User: The target is (3R)-hydroxymyristoyl-ACP dehydratase from Burkholderiales genera incertae sedis.

Target sequence: MKTEAPIPAYRADHPAFDGHFPGNPIVPGVLLLDAAVHAACGDTPLRIDSAKFLGVVRPDEPLTLQLTQRGERQDFALAQGERAVAAGTFAPLPAAPSST

Starting nanobody, numbered sequentially: QVQLVESGGGLVQAGGSLRLSCAASRSLSNILVMGWYRQAPGKQRELVADIVDSGSTSYADSVKGRFTIARDNAKNTAYLQMNSLKPEDTAVYYCNALIVTPRGTDLWGQGTQVTVSS

Predicted structure:
């Protein structure tokens, strides 16, 4: 039901920090979501029903991802030690005709 | 210590309705998901319905069209409207809340009995 996965630290020389932000590197929230989605389903498409960004993630700090299956949905929590940095819920993508 | 408190269970005839409520014993600002599970004698606990803080809902196939879940985020309260009840709906109904913590903490209520007589 619950699984835990390590998320490798973003190295200080990661290109995502170019321009984000000079002198104050912060991991963009979209990279955190991308890491959580990839861990939850690999290449299977998911819908994000909720996402909250609760804390700043800096270079060279690894994260822990918790995934909890709840029916057809998955809940995720990203943490840096005992500090929650993101949380939310994924749902399966609806059947094809709604792709427009 | 925070607890979930269920209310609204009881005995009802088939075809009737009940409305379950679940509230945290004190205010919480970080509930991601609230939901209802049920367990009938000799069966495993099953998810009935859940609702995310965004308002997105999910239902078990066996209750779709008959049950409606709602939540009041300001009151940390969830409601389960159960219509067109069947004897198969007889179970102990448990409220659950997923709290945003580093490890994702679940809170559970003590359960409320719902009995649907023919």
């Amino acid at each position: 039901m619950k699984t835990e996965a390590p998320i490798p630290a973003y190295r200080a020389d990661h290109p995502a920090f170019d321009g984000h932000f000079p002198g104050n590197p912060i991991v963009p929230g979209v990279l955190l979501l991308d890491a959580a989605v990839h861990a939850a389903c690999g290449d299977t498409p998911l819908r994000i029903d909720s996402a909250k960004f609760l804390g700043v993630v800096r270079p060279d700090e690894p994260l822990t991802l918790q995934l909890t299956q709840r029916g057809e949905r998955q809940d995720f929590a990203l943490a840096q030690g005992e500090r929650a940095v993101a949380a939310g819920t994924f749902a399966p993508l609806p059947a094809a005709p709604s792709s427009t | 210590q925070v607890q979930l408190v269920e209310s609204g269970g009881g005995l009802v005839q088939a075809g009737g309705s009940l409305r379950l409520s679940c509230a945290a014993s004190r205010s919480l600002s970080n509930i991601l998901v609230m939901g209802w599970y049920r367990q009938a004698p000799g069966k495993q606990r099953e998810l009935v319905a859940d609702i995310v803080d965004s308002g997105s809902t999910s239902y078990a196939d066996s209750v779709k069209g008959r049950f409606t879940i709602a939540r009041d985020n300001a009151k940390n309260t969830a409601y389960l409207q159960m219509n067109s009840l069947k004897p198969e709906d007889t179970a102990v109904y448990y409220c659950n809340a997923l709290i945003v913590t580093p490890r994702g903490t679940d809170l559970w209520g003590q359960g409320t009995q719902v009995t649907v007589s023919s």

All structures and binding outcomes here are computed predictions, not assay results.

The first mutant is L28I+L98V. In the binder, L28 in CDR1 has no lasting target contact, while L98 in CDR3 rests against target D75. What is the predicted consequence for binding?

Expert: Enhanced binding is predicted, so this becomes the incumbent. I28 still makes no steady contact, and V98 only grazes target R70 and D75. Binder L32 now reaches target D75, and binder P102 reaches target A84. The shorter valine may let the loops settle closer, but the two mutations cannot be credited separately.

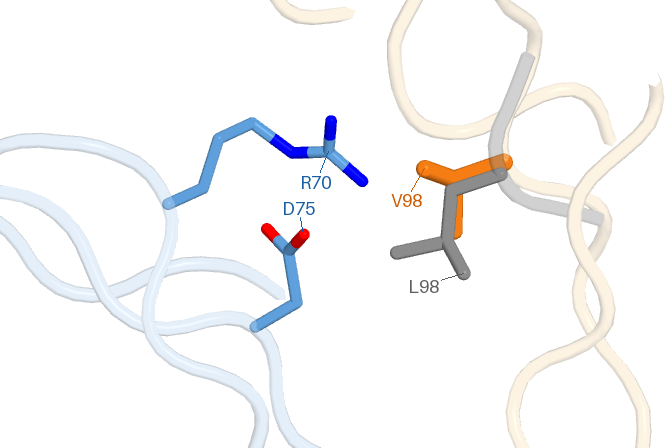
L98V near target R70 and D75, with the old side chain gray, the new one orange and target residues blue. Dashes in these pictures mark polar contacts in a single prediction; a bond that most other predictions lack is treated as absent in the text.

User: Next is V52T+V98L. Binder V52 in CDR2 lies against target T89, and V98 brushes target R70 and D75. Is this predicted to be neutral?

Expert: No, it is strongly detrimental in the model, which finds no reliable binding arrangement. Threonine makes a nonpolar contact more polar, and leucine restores bulk at 98. Either could contribute.

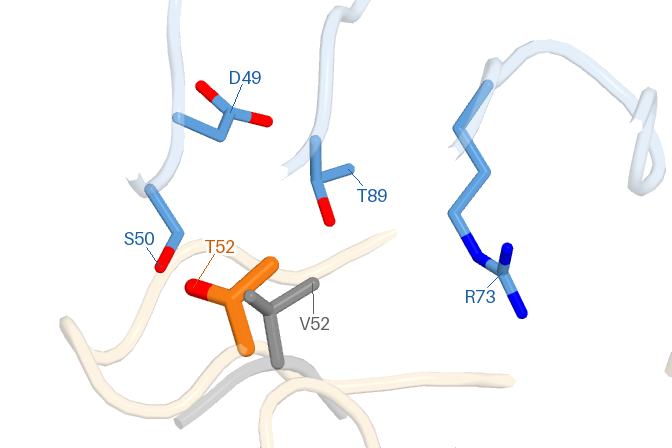
V52T with target D49, S50, R73 and T89.

User: In P102R+D106Y, both in CDR3, the proline touches target E82, R83 and A84, while the aspartate has no steady partner in the incumbent. Which way does predicted binding move?

Expert: Sharply downward, with no convincing complex. Arginine might pair with target E82, but it also brings positive charge near target R83. The tyrosine's share of the loss is unknown.

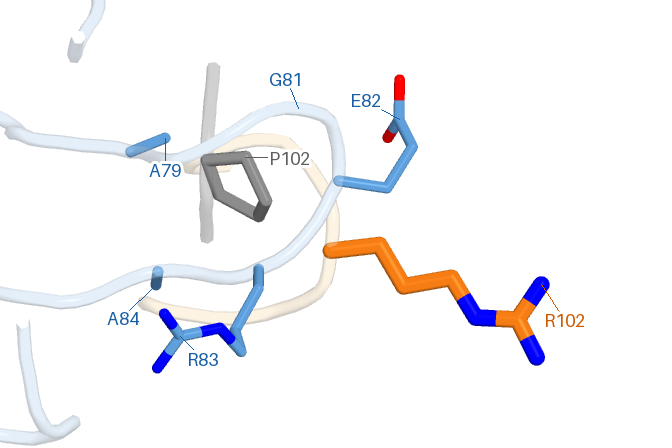
P102R laid onto the earlier design's pose, with target A79 and G81 through A84.

User: L32N changes a CDR1 leucine that contacts target D75 and G88. Is stronger binding expected than with the incumbent?

Expert: No, predicted binding weakens greatly, and the binder cannot be placed with confidence. Glycine leaves the target's strand exposed, and leucine probably covers that flat spot better than a short, polar amide.

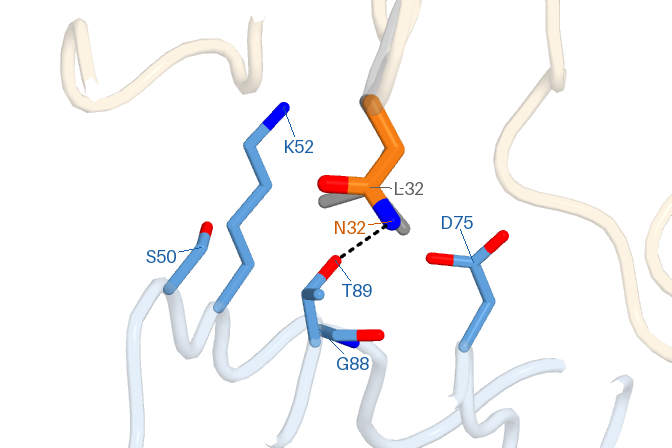
L32N with target S50, K52, D75, G88 and T89.

User: Binder D50 in CDR2 forms a salt bridge with target R73. Does D50R tighten or loosen the modelled complex?

Expert: It loosens it severely, leaving no dependable pose. The likely cause is the loss of a negative charge beside target R70 and R73, compounded by repulsion from the new arginine.

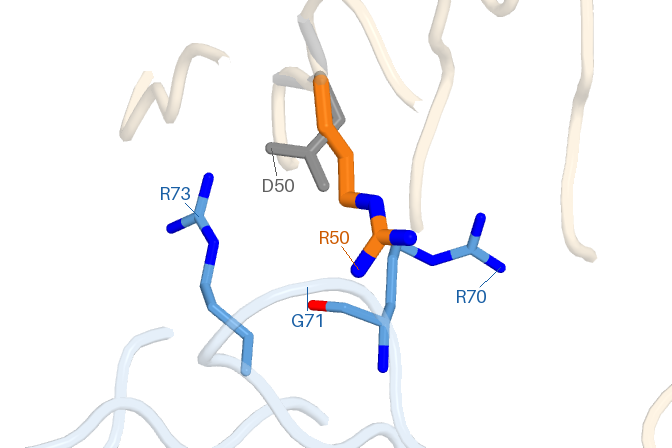
D50R laid onto the earlier design's pose, with target R70, G71 and R73.

User: D50N+V52F replaces both the aspartate paired with target R73 and the valine against target T89. Is the binder predicted to bind better?

Expert: No, far worse, and its placement is uncertain. Asparagine lacks the charge for a salt bridge, and phenylalanine may crowd the space valine fits. This mutant cannot separate those effects.

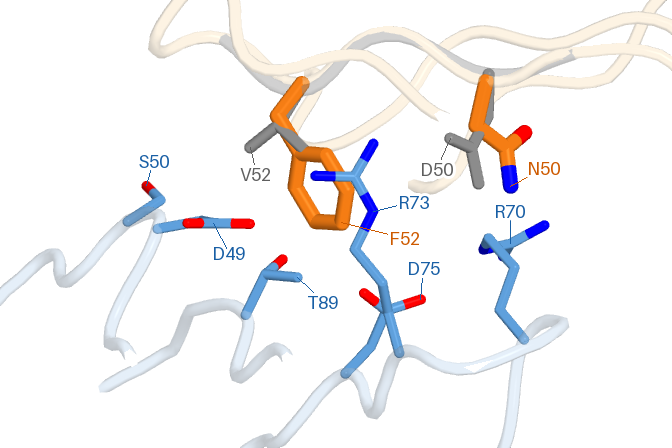
V52F and D50N laid onto the earlier design's pose, with target D49, S50, R70, R73, D75 and T89.

User: Consider V33K+R103I. V33 in CDR1 leans on target R70. R103 in CDR3 has a backbone hydrogen bond to target K2 and a salt bridge with target E82. How would you summarise the predicted effect?

Expert: Greatly reduced binding is predicted, without a credible docking arrangement. Lysine puts positive charge beside target R70, while isoleucine cannot pair with target E82. Both are plausible costs.

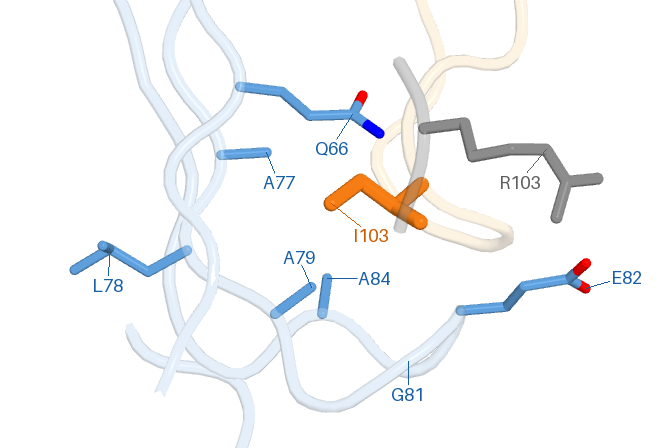
R103I with target Q66, A77, L78, A79, E82 and A84.

User: What about V52T alone, at the binder's contact with target T89? Is it neutral in the model?

Expert: No, it is predicted to be detrimental. T52 still meets target T89, and binder D53 gains packing against target K52, but binder P102 loses target A84. Since threonine and valine are similar in shape, the hydroxyl may be the problem, being costly to bury without a partner.

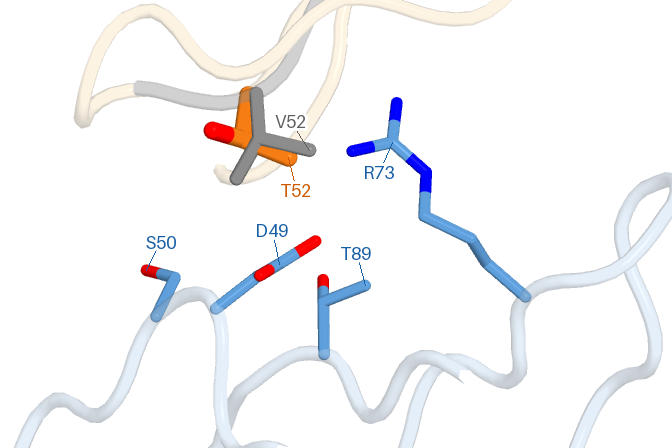
V52T with target D49, S50, R73 and T89.

User: V52T+S58A pairs that mutation at the target T89 contact with one at a CDR2 serine that just skims target R73. In which direction does predicted binding go?

Expert: Steeply downward, with no trustworthy pose. The drop exceeds that of V52T alone, so S58A seems to add to the damage in this combination, although the serine's faint contact does not explain why.

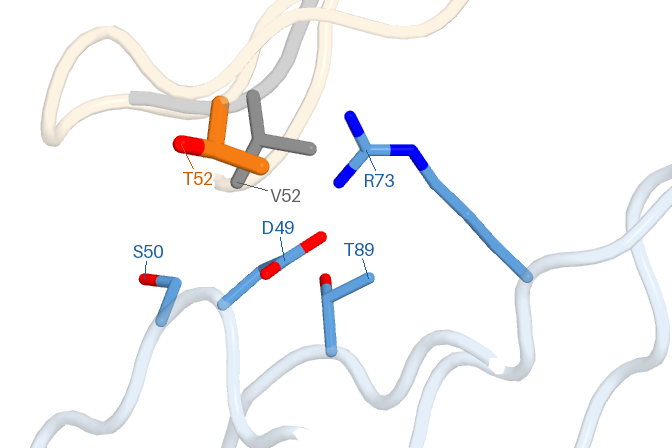
V52T with target D49, S50, R73 and T89.

User: D50S+S58L changes the binder's salt-bridge partner for target R73 and the serine that grazes the same arginine. Does predicted binding surpass the incumbent's?

Expert: No, it is expected to be much weaker, and no well-defined complex emerges. Losing the charge at 50 is again a likely cause, though the bulkier leucine could also interfere.

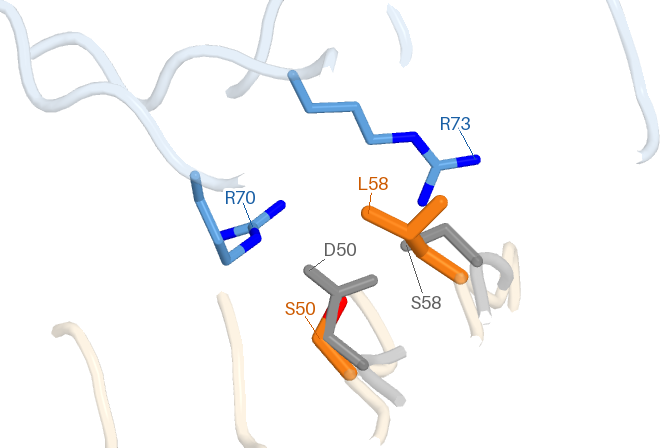
D50S and S58L with target R70 and R73.

User: In S58A+G104L, the serine lightly touches target R73, and the CDR3 glycine lightly touches target K2 and A77. Does the modelled complex tighten or loosen?

Expert: It tightens in the model, and this mutant becomes the incumbent, keeping L28I+L98V. A58 still only skims target R73. L104 nestles against target Q66, D75, F76 and A77, and its backbone hydrogen-bonds to Q66. Binder P102 gains target A79, while binder R103 trades its bonds to target K2 and E82 for a salt bridge with target E4. Leucine probably covers strand surface that glycine leaves bare, though neither mutation is tested alone.

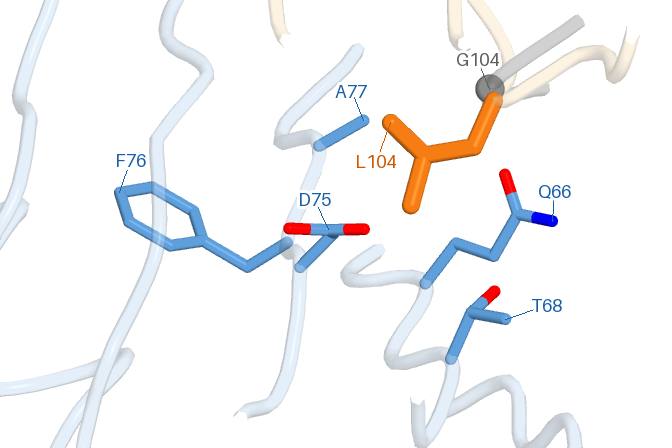
G104L with target Q66, T68, D75, F76 and A77.

User: V52Y puts an aromatic ring where the binder's valine meets target T89. Is binding predicted to be better?

Expert: No, the prediction is worse. Y52 contacts target R73, D75 and T89 and hydrogen-bonds to D75. Binder Y37 and N96 gain hydrogen bonds to target R70, and the backbone of binder T57 gains one to target R73. However, binder D50 loses the incumbent's salt bridges to both arginines, and binder D53 loses its hydrogen bond to target S50. The ring appears to displace interactions worth more than those it adds.

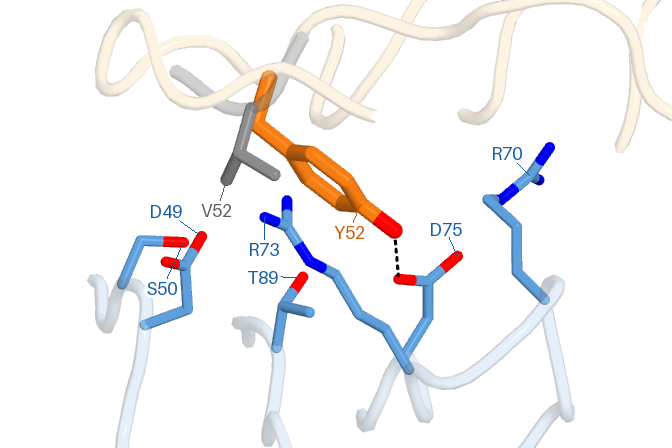
V52Y with target D49, S50, R70, R73, D75 and T89.

User: Binder P102 now touches target A79, E82, R83 and A84. What is the predicted consequence of P102F?

Expert: Enhanced binding is predicted, making this the incumbent. Of those target residues, F102 retains only E82, so the contacts do not explain the gain. Removing proline's backbone constraint might let CDR3 sit more comfortably.

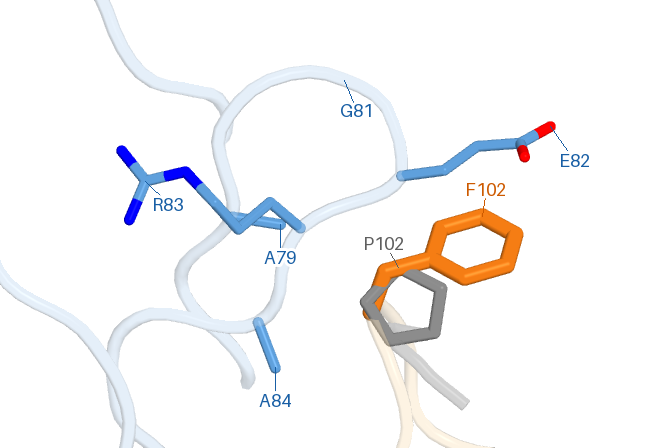
P102F with target A79 and G81 through A84.

User: L32F enlarges the CDR1 side chain lying against target D75 and G88. Is that predicted to be a neutral change?

Expert: No, it is detrimental in the model. F32 keeps target G88 but swaps D75 for S50 and T89, while binder V52 loses its contact with target T89. The ring seems to intrude on the valine's space. Together with L32N, this suggests that both size and nonpolar character matter here.

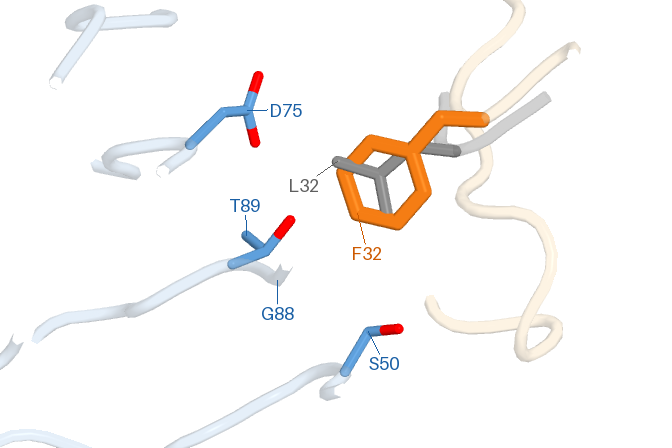
L32F with target S50, D75, G88 and T89.

User: Binder L104 rests on target Q66, D75, F76 and A77, with a backbone hydrogen bond to Q66. Which way does L104Y move predicted binding?

Expert: Far downward. Y104 keeps the backbone bond and the contact with target D75, but lies against target K2 and T68 in place of F76 and A77. Binder V52 and T57 gain contacts with target R73, and binder V100 with target A77, without making up the loss. Tyrosine is probably too long for the spot leucine fills.

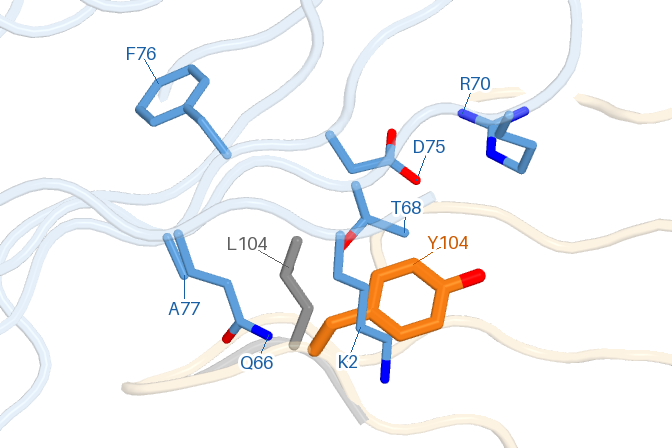
L104Y with target K2, Q66, T68, R70, D75, F76 and A77.

User: Binder D50 forms salt bridges with target R70 and R73. Does D50N alone give stronger predicted binding than the incumbent?

Expert: No, predicted binding weakens drastically, and the model cannot settle on a pose. Asparagine nearly matches aspartate in size and can still hydrogen-bond, which points to the negative charge as the feature that matters.

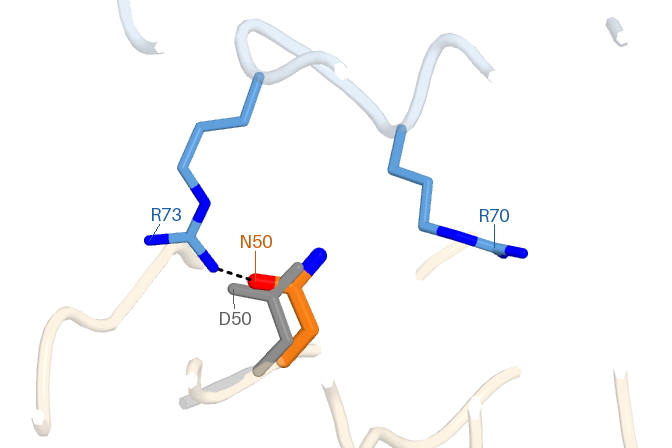
D50N with target R70 and R73.

User: Which design is best overall?

Expert: The incumbent, carrying L28I+S58A+L98V+P102F+G104L. It is predicted to bind far better than the starting nanobody, with moderate confidence in the modelled interface.

Final sequence: QVQLVESGGGLVQAGGSLRLSCAASRSISNILVMGWYRQAPGKQRELVADIVDSGSTAYADSVKGRFTIARDNAKNTAYLQMNSLKPEDTAVYYCNAVIVTFRLTDLWGQGTQVTVSS

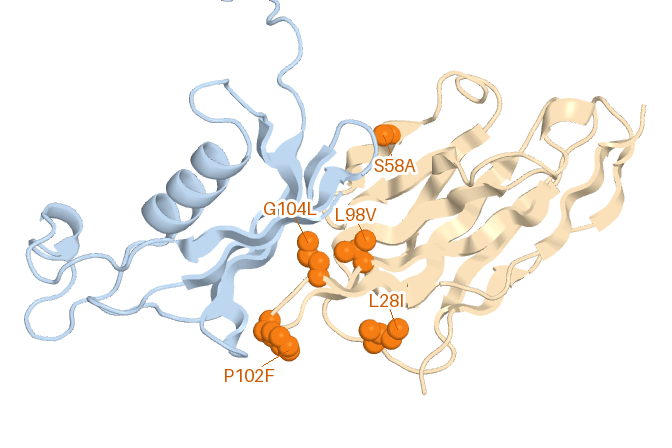
The whole final complex, with the target pale blue, the binder pale orange and side chains that differ from the start as orange spheres.

User: What does this target want from a binder?

Expert: The predictions favor a negative charge at binder position 50, facing target R70 and R73, with binder V33 and framework L47 also resting against R70. They favor closely fitting aliphatic side chains on the target's strands: leucine at 32 over D75 and G88, valine at 52 against T89, and leucine at 104 across Q66 and D75 to A77. Phenylalanine is favored over proline at 102, beside target E82.

The best model also keeps binder V100 against target A87, and a polar CDR2 network in which D53 bonds to target S50 and K52, S54 to target D49, and S56 to target D49 and R73. These positions are untested by mutation.

The predictions disfavor neutralising or reversing the charge at binder 50, polar replacements at 32 or 52, and the aromatic rings tried at 32, 52 and 104. Extra contacts are a poor guide when they displace the salt bridges or the snug packing already in place.